# Side-chain swaps in a nanobody against an ArsR-type helix-turn-helix domain

The target, an HTH arsR-type domain-containing protein from Alphaproteobacteria, poses a problem of mixed chemistry. Its site combines nonpolar helix surface with charged side chains and exposed backbone, so a binder must cover the greasy parts without leaving polar groups buried and unpaired. All structures and binding outcomes here are computed rather than measured.

Target sequence: MALADPQGAAALGARAEQVAAVLTELSNPRRLMILCLLAEGERSVGALQDALGLGQSALSQHLARLRSAGMVATRRDGTSVHYRIADPETAKVMMALHDVFCGPESAA

Starting nanobody: QVQLVESGGGLVQAGGSLKVSCAASGRAFRSYSMAWFRQAPGKEREFVSGINRDGTTYYADSVKGRFTISRDNTKNTVSLQMDSLKPEDTAVYYCAARLNADYYIDEPEFYLYWGQGTQVTVSS

The two are predicted to dock like this:
Amino acid sequence: MALADPQGAAALGARAEQVAAVLTELSNPRRLMILCLLAEGERSVGALQDALGLGQSALSQHLARLRSAGMVATRRDGTSVHYRIADPETAKVMMALHDVFCGPESAA
Amino acid sequence: QVQLVESGGGLVQAGGSLKVSCAASGRAFRSYSMAWFRQAPGKEREFVSGINRDGTTYYADSVKGRFTISRDNTKNTVSLQMDSLKPEDTAVYYCAARLNADYYIDEPEFYLYWGQGTQVTVSS
């Protein structure tokens, strides 16, 4: 640990700011639900709307934030746009959260 | 917490066959995409084969037609049957698990859980 070292403290501070920014996106219930759905696989915008009961404008704003943060990416399939988790750290966080909160039970 | 334990590695002559297996603990096995990666001395870890939740399989070009991945959701196991082995297949083989997906399956950074590896050595 190099916290007493000015370079080490600065590096830890920058990393903490990155993590905080990611957590800010994850703290919103609707964005968390979007990521939970994408953790089950790639989804079209229409499928996300249907699953979440969100209007197009509200969903678009949430997706834009996730896209701008690098957490999701798009793929075009004709006129349809599909979203997927693109960031490795986001994928691992969602897997861990899924195991704790949303993990499937084999006995179900 | 998922634990992955590989078995079945060993020494085999070129042209031979070997089966490696991966036992997974934990409740969510059937929700995962599973993969085998390998790492030879002095090289970066590379994707070998993957299998997603619905049974769709993926293979690196170097192993297509020779290796077969399978999963058994009842036993929580993933297996890799390796036929027509070559000295170039010599490596430590690692089992890994990630969120189910049909994209970026060959990217090791997307895999959260990893086994300790099993050594496969192919002699000429």

Numbering runs sequentially along each chain and follows no antibody scheme. At the start, the binder's CDR3 lies across target Ala39 and the stretch from Arg84 to Asp99. Binder Tyr32 and Tyr113 hydrogen-bond to target Asp99, and binder Arg53 forms a salt bridge with target Glu40. Each trial applies its swaps to the reference, the best design so far.

## Y103S/I105M

Y103S/I105M, both in CDR3, leaves predicted affinity about level, and the reference stands. Binder Tyr103 rests against target Arg84 and hydrogen-bonds to the Ile85 backbone, whereas serine only grazes Arg84. Position 105 makes no lasting contact with either side chain. A new hydrogen bond from binder Asn100 to the target's Glu40 backbone may offset the loss.

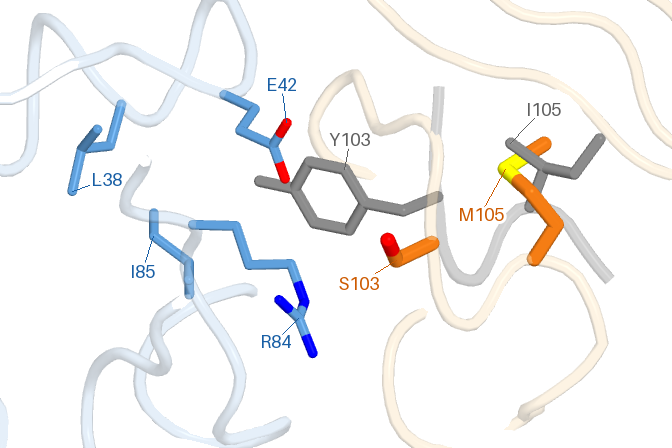
Y103S/I105M near target Leu38, Glu42, Arg84 and Ile85, with old side chains gray, new ones orange and target residues blue. Dashes in these pictures mark polar contacts in a single prediction; the text goes by what most predictions agree on, which may be fewer bonds.

## R98Q/Y103F

The CDR3 pair R98Q/Y103F is predicted to be harmless but no improvement, and is not kept. Binder Gln98, like arginine, only brushes target Met95. Phe103, lacking a hydroxyl, loses the bond to target Ile85 but lies against Glu42 and Arg84. Binder Leu99 trades target Ala91 for His98.

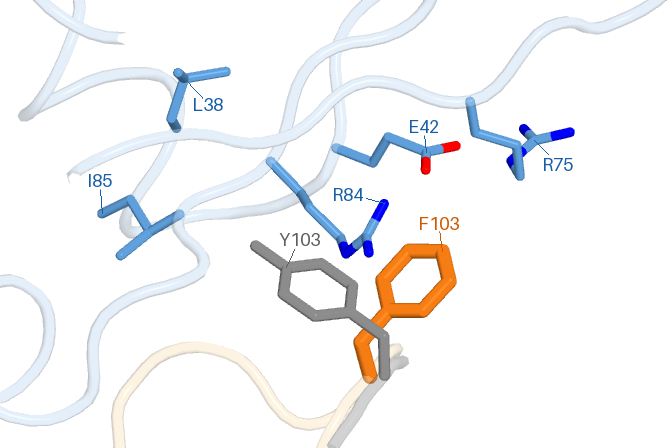
Y103F with target Leu38, Glu42, Arg75, Arg84 and Ile85.

## S31D

With S31D in CDR1, predicted affinity rises, and the variant becomes the reference. Binder Ser31 has no persistent partner, while aspartate sits against target His98 and hydrogen-bonds to it. A carboxylate is a good acceptor for an imidazole NH, which plausibly explains the gain. Binder Tyr103 also adds contacts with target Leu38, Gly41 and Glu42, although Arg53 loses its bond to the target's Glu40 backbone and Leu112 leaves target Ala96.

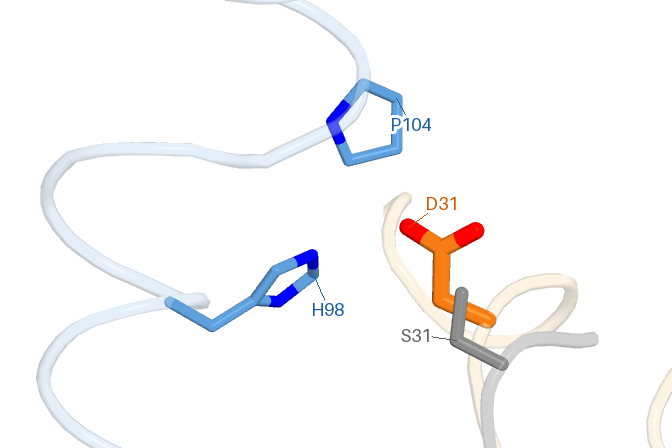
S31D beside target His98 and Pro104.

## R27G/E109S

R27G/E109S is predicted to be helpful, and both swaps carry forward. In CDR1, binder Arg27 contacts target Pro104 and forms a salt bridge with Glu105; glycine merely skims Asp99 and Pro104. In CDR3, Ser109 keeps the contact that Glu109 makes with target Pro88, but not its backbone hydrogen bond to Lys92. These losses do not explain the gain, and neither swap can be credited alone.

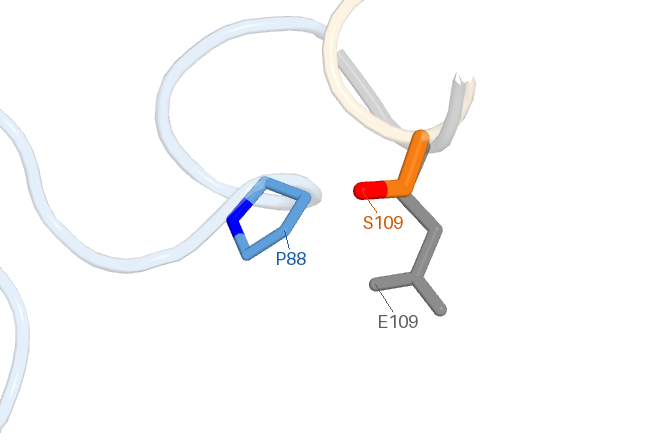
E109S next to target Pro88.

## R53K/F110W

Predicted affinity rises with R53K/F110W, which becomes the reference. In CDR2, binder Arg53 by now scarcely reaches target Glu40, and lysine finds no regular partner. In CDR3, Trp110 retains phenylalanine's contacts with target Asp87, Pro88 and Ala91 and extends to Ile85. The larger ring may cover this patch better, though the swaps are not separated. Binder Tyr103 leaves target Arg84 and now bonds to the backbone of Ala39 instead of Leu38 and Ile85.

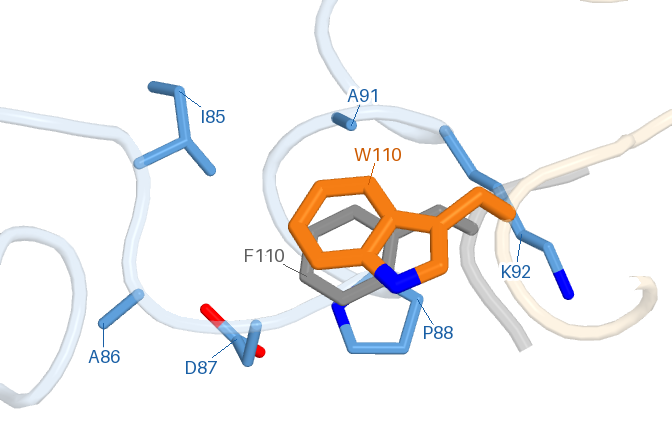
F110W against target Ile85, Ala86, Asp87, Pro88, Ala91 and Lys92.

## W110I

W110I is predicted to be very harmful and is discarded. Binder Trp110 spans target Ile85, Asp87, Pro88 and Ala91, but with isoleucine the nanobody cannot be placed reliably. Being nonpolar appears insufficient here: the patch probably needs the broad, flat face that both phenylalanine and tryptophan offer.

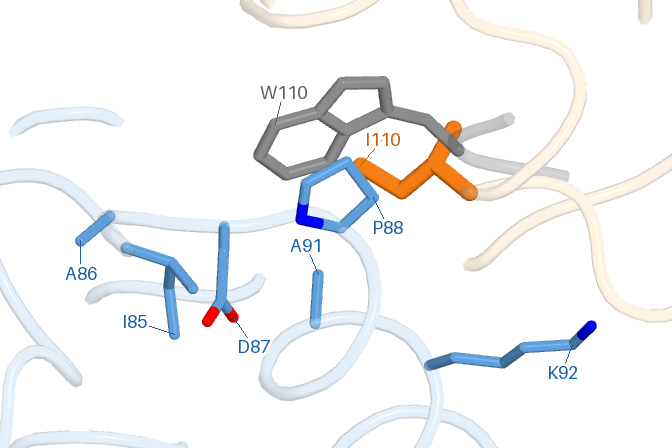
W110I with target Ile85 through Pro88, Ala91 and Lys92.

## L99I/Y111E/L112V

Predicted affinity falls sharply with L99I/Y111E/L112V, and the reference is unchanged. In the reference, binder Leu99 contacts target Met95 and His98, Leu112 contacts Lys92 and Met95, and Tyr111 lightly touches Lys92. The variant yields no trustworthy complex. Beta-branched side chains may fit poorly around Met95, but the loss of the Tyr111 ring could equally be responsible.

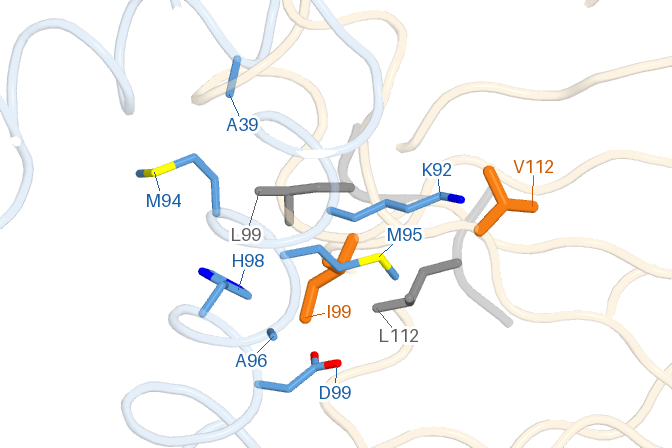
L99I/L112V, laid onto the earlier design's pose, near target Ala39, Lys92, Met95 and His98.

## D31H/A101Y

D31H/A101Y brings a large fall in predicted affinity and is set aside. Binder His31 still lies against target His98 but lacks aspartate's hydrogen bond. In CDR3, Ala101 touches target Glu40, whereas tyrosine settles on Ala39 and Ala91. Binder Tyr103 loses its bond to target Ala39 and regains Arg84. The missing bond at 31, the added bulk at 101, or both may account for the fall.

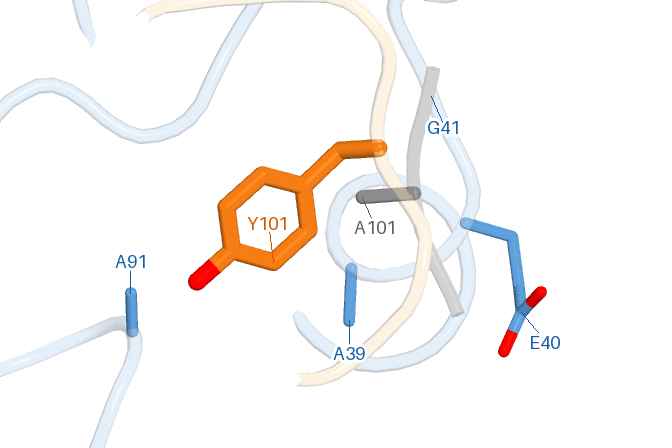
A101Y among target Ala39, Glu40, Gly41 and Ala91.

## Y103G

Y103G is predicted to be harmful, so tyrosine stays. Binder Tyr103 covers target Ala39, Glu40 and Gly41 and hydrogen-bonds to the Ala39 backbone. Glycine gives all this up, and a new bond from binder Asp102 to the target's Glu42 backbone does not compensate. Because serine was tolerated in an earlier pair, the cost may reflect glycine's flexibility or the ring's changed position since then.

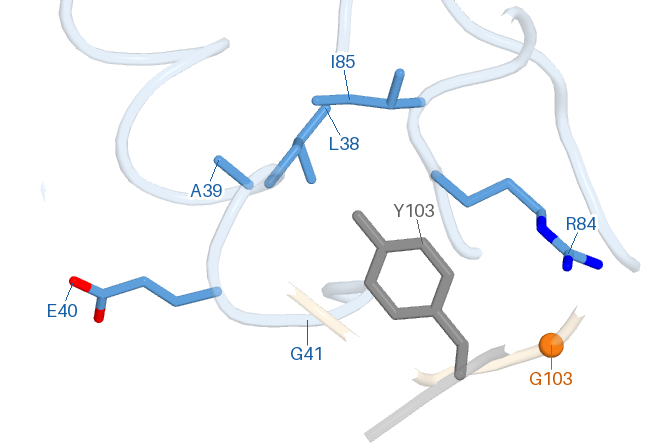
Y103G with target Leu38 through Gly41, Arg84 and Ile85.

## Y32F

Predicted affinity falls with Y32F in CDR1, which is not adopted. Binder Phe32 stays against target Met95 but loses tyrosine's contact and hydrogen bond with Asp99. Only the hydroxyl is removed, so its pairing with that carboxylate is the likely source of tyrosine's advantage.

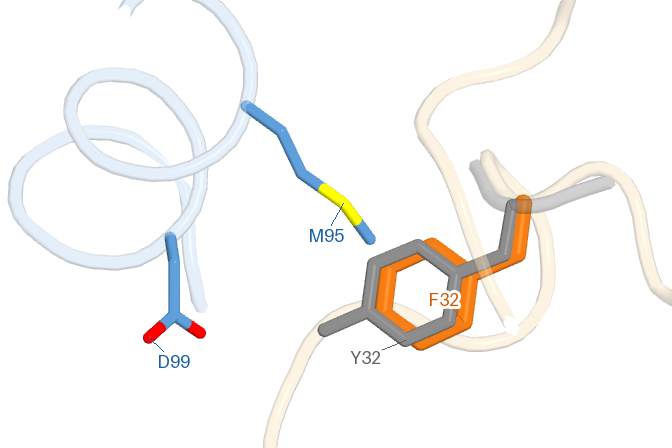
Y32F beside target Met95 and Asp99.

## Y32F/S109G

For Y32F/S109G the fall in predicted affinity is large, and the reference holds. Binder Phe32 again loses target Asp99. Ser109, which in this reference bonds through its backbone to target Lys92, keeps that bond as glycine. The result is poorer than for Y32F alone, which points to an extra cost from glycine. The contacts do not explain it, but a looser CDR3 could.

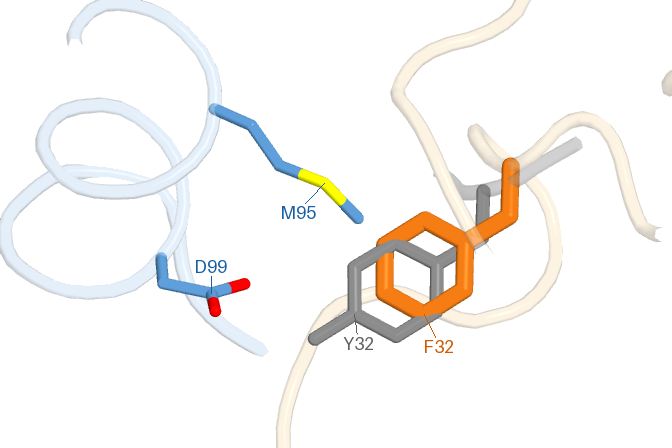
Y32F with target Met95 and Asp99.

## A101W/Y111D

A101W/Y111D is predicted to be strongly harmful and is dropped. Binder Ala101 lies against target Glu40 and Tyr111 grazes Lys92, but the variant has no dependable binding geometry to compare. Tryptophan may be too large for position 101, or Tyr111 may support the shape of CDR3 despite its scant contact.

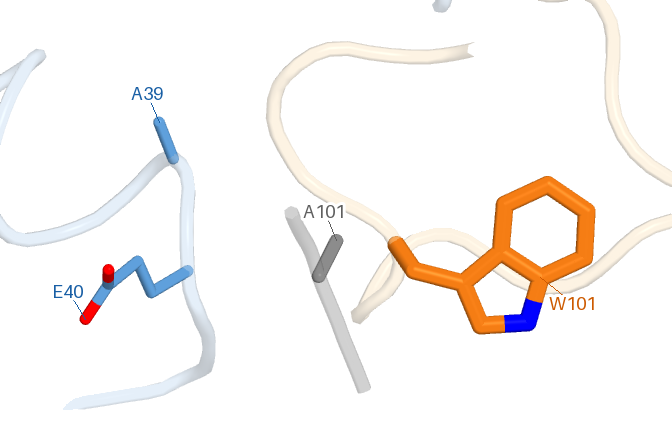
A101W, laid onto the earlier design's pose, near target Ala39 and Glu40.

## L99Y/Y111D

With L99Y/Y111D, predicted affinity falls steeply, and neither swap is kept. The modelled placement is too uncertain to show what replaces binder Leu99 against target Met95 and His98, or Tyr111 near Lys92. Tyrosine may crowd the leucine's site. However, every variant with an acid at 111 fares this badly, so that swap remains a suspect too.

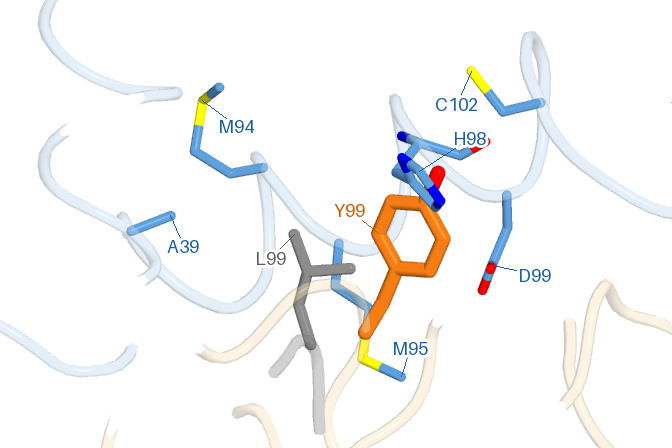
L99Y, laid onto the earlier design's pose, among target Ala39, Met94, Met95, His98, Asp99 and Cys102.

## S109E/W110F

Restoring two starting residues with S109E/W110F makes predicted affinity fall, and the reference stands. Binder Glu109 keeps the backbone bond to target Lys92 and adds contact with Pro88. Phe110 holds target Asp87, Pro88 and Ala91 but exchanges Ile85 for Ala86, while Tyr103 returns to its earlier partners. The result fits a preference for the larger ring, without isolating it.

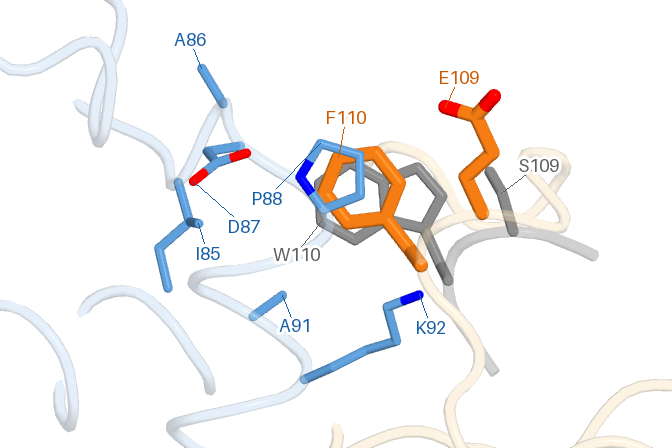
W110F/S109E with target Ile85 through Pro88, Ala91 and Lys92.

## R98V

R98V is predicted to be severely harmful and is not retained. Valine makes fuller contact with target Met95 than binder Arg98 does, and Asn100 gains target Glu40, yet Tyr103 loses target Gly41 and its bond to Ala39. Since unbranched glutamine was tolerated in an earlier pair, a short, beta-branched side chain may distort the base of CDR3.

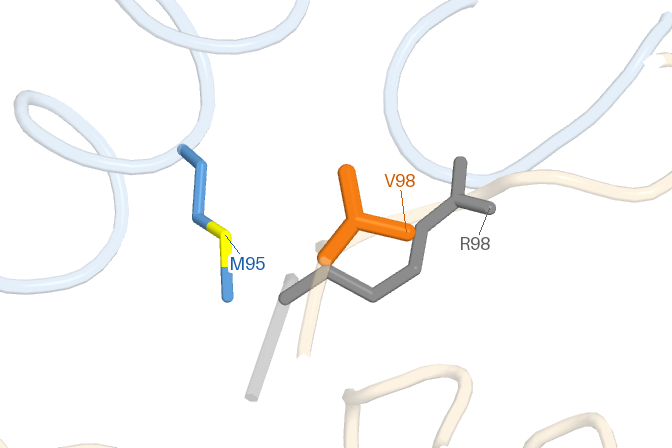
R98V next to target Met95.

## R98M/N100L/S109E

Predicted affinity rises with R98M/N100L/S109E, and all three swaps are kept. Binder Met98, like arginine, only skims target Met95. Asn100 hardly engages target Ala39 and Glu40, but leucine nestles against Ala39 and Ala91, whose methyl groups suit a nonpolar partner. Glu109 adds contact with target Pro88 and keeps the backbone bond to Lys92.

Elsewhere, binder Lys53 forms a salt bridge with target Glu40, and Leu99 reaches target Met94. Binder Ala101 gains a backbone-to-backbone hydrogen bond with target Ala39 as Tyr103 loses its bond there. Leu100 is a plausible contributor, but no variant tests it alone.

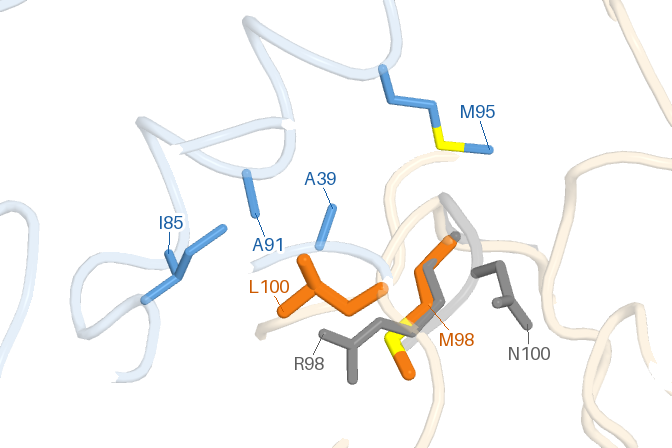
N100L/R98M, with the old binder laid onto the new pose, near target Ala39, Ile85, Ala91 and Met95.

## The resulting design

This last reference is the best overall, with a confidently modelled interface and a large predicted gain over the start. It carries R27G/S31D/R53K/R98M/N100L/F110W, with position 109 back at glutamate.

Final sequence: QVQLVESGGGLVQAGGSLKVSCAASGGAFRDYSMAWFRQAPGKEREFVSGINKDGTTYYADSVKGRFTISRDNTKNTVSLQMDSLKPEDTAVYYCAAMLLADYYIDEPEWYLYWGQGTQVTVSS

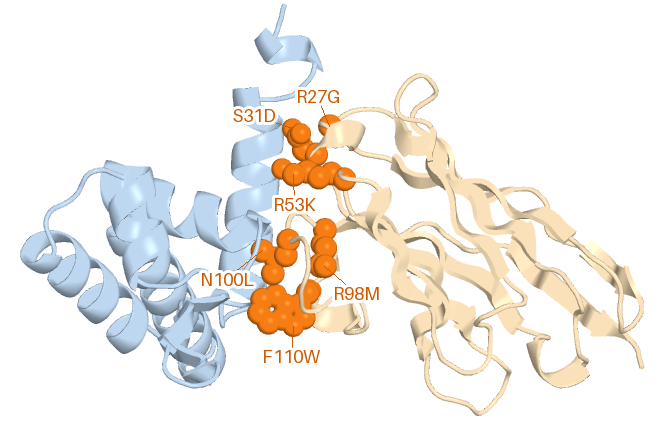
The whole final complex, with the target pale blue, the binder pale orange and side chains that differ from the start as orange spheres.

## What the predictions favor

The predictions favor a nonpolar center bordered by specific polar bonds. Binder position 110 needs a broad aromatic ring, apparently tryptophan by preference, over target Ile85 through Pro88 and Ala91. Leucines at binder 99 and 112 flank target Met95, and another at 100 covers Ala39 and Ala91, though none is tested singly.

At the border, the best-supported choices are binder Asp31 for target His98 and Tyr32, with its hydroxyl, for Asp99, which Tyr113 also engages. Binder Tyr103 and Tyr104 bond to exposed target backbone around Leu38 and Ile85, and Lys53 pairs with Glu40. Position 98 appears to suit a long, unbranched side chain, while 109 accepts serine or glutamate.

The swaps to avoid are isoleucine at binder 110, valine at 98, phenylalanine at 32, and glycine at 103 and probably 109. Large aromatics at 101, acids at 111 and replacements for Leu99 or Leu112 also look unfavorable, but only on the evidence of combined swaps.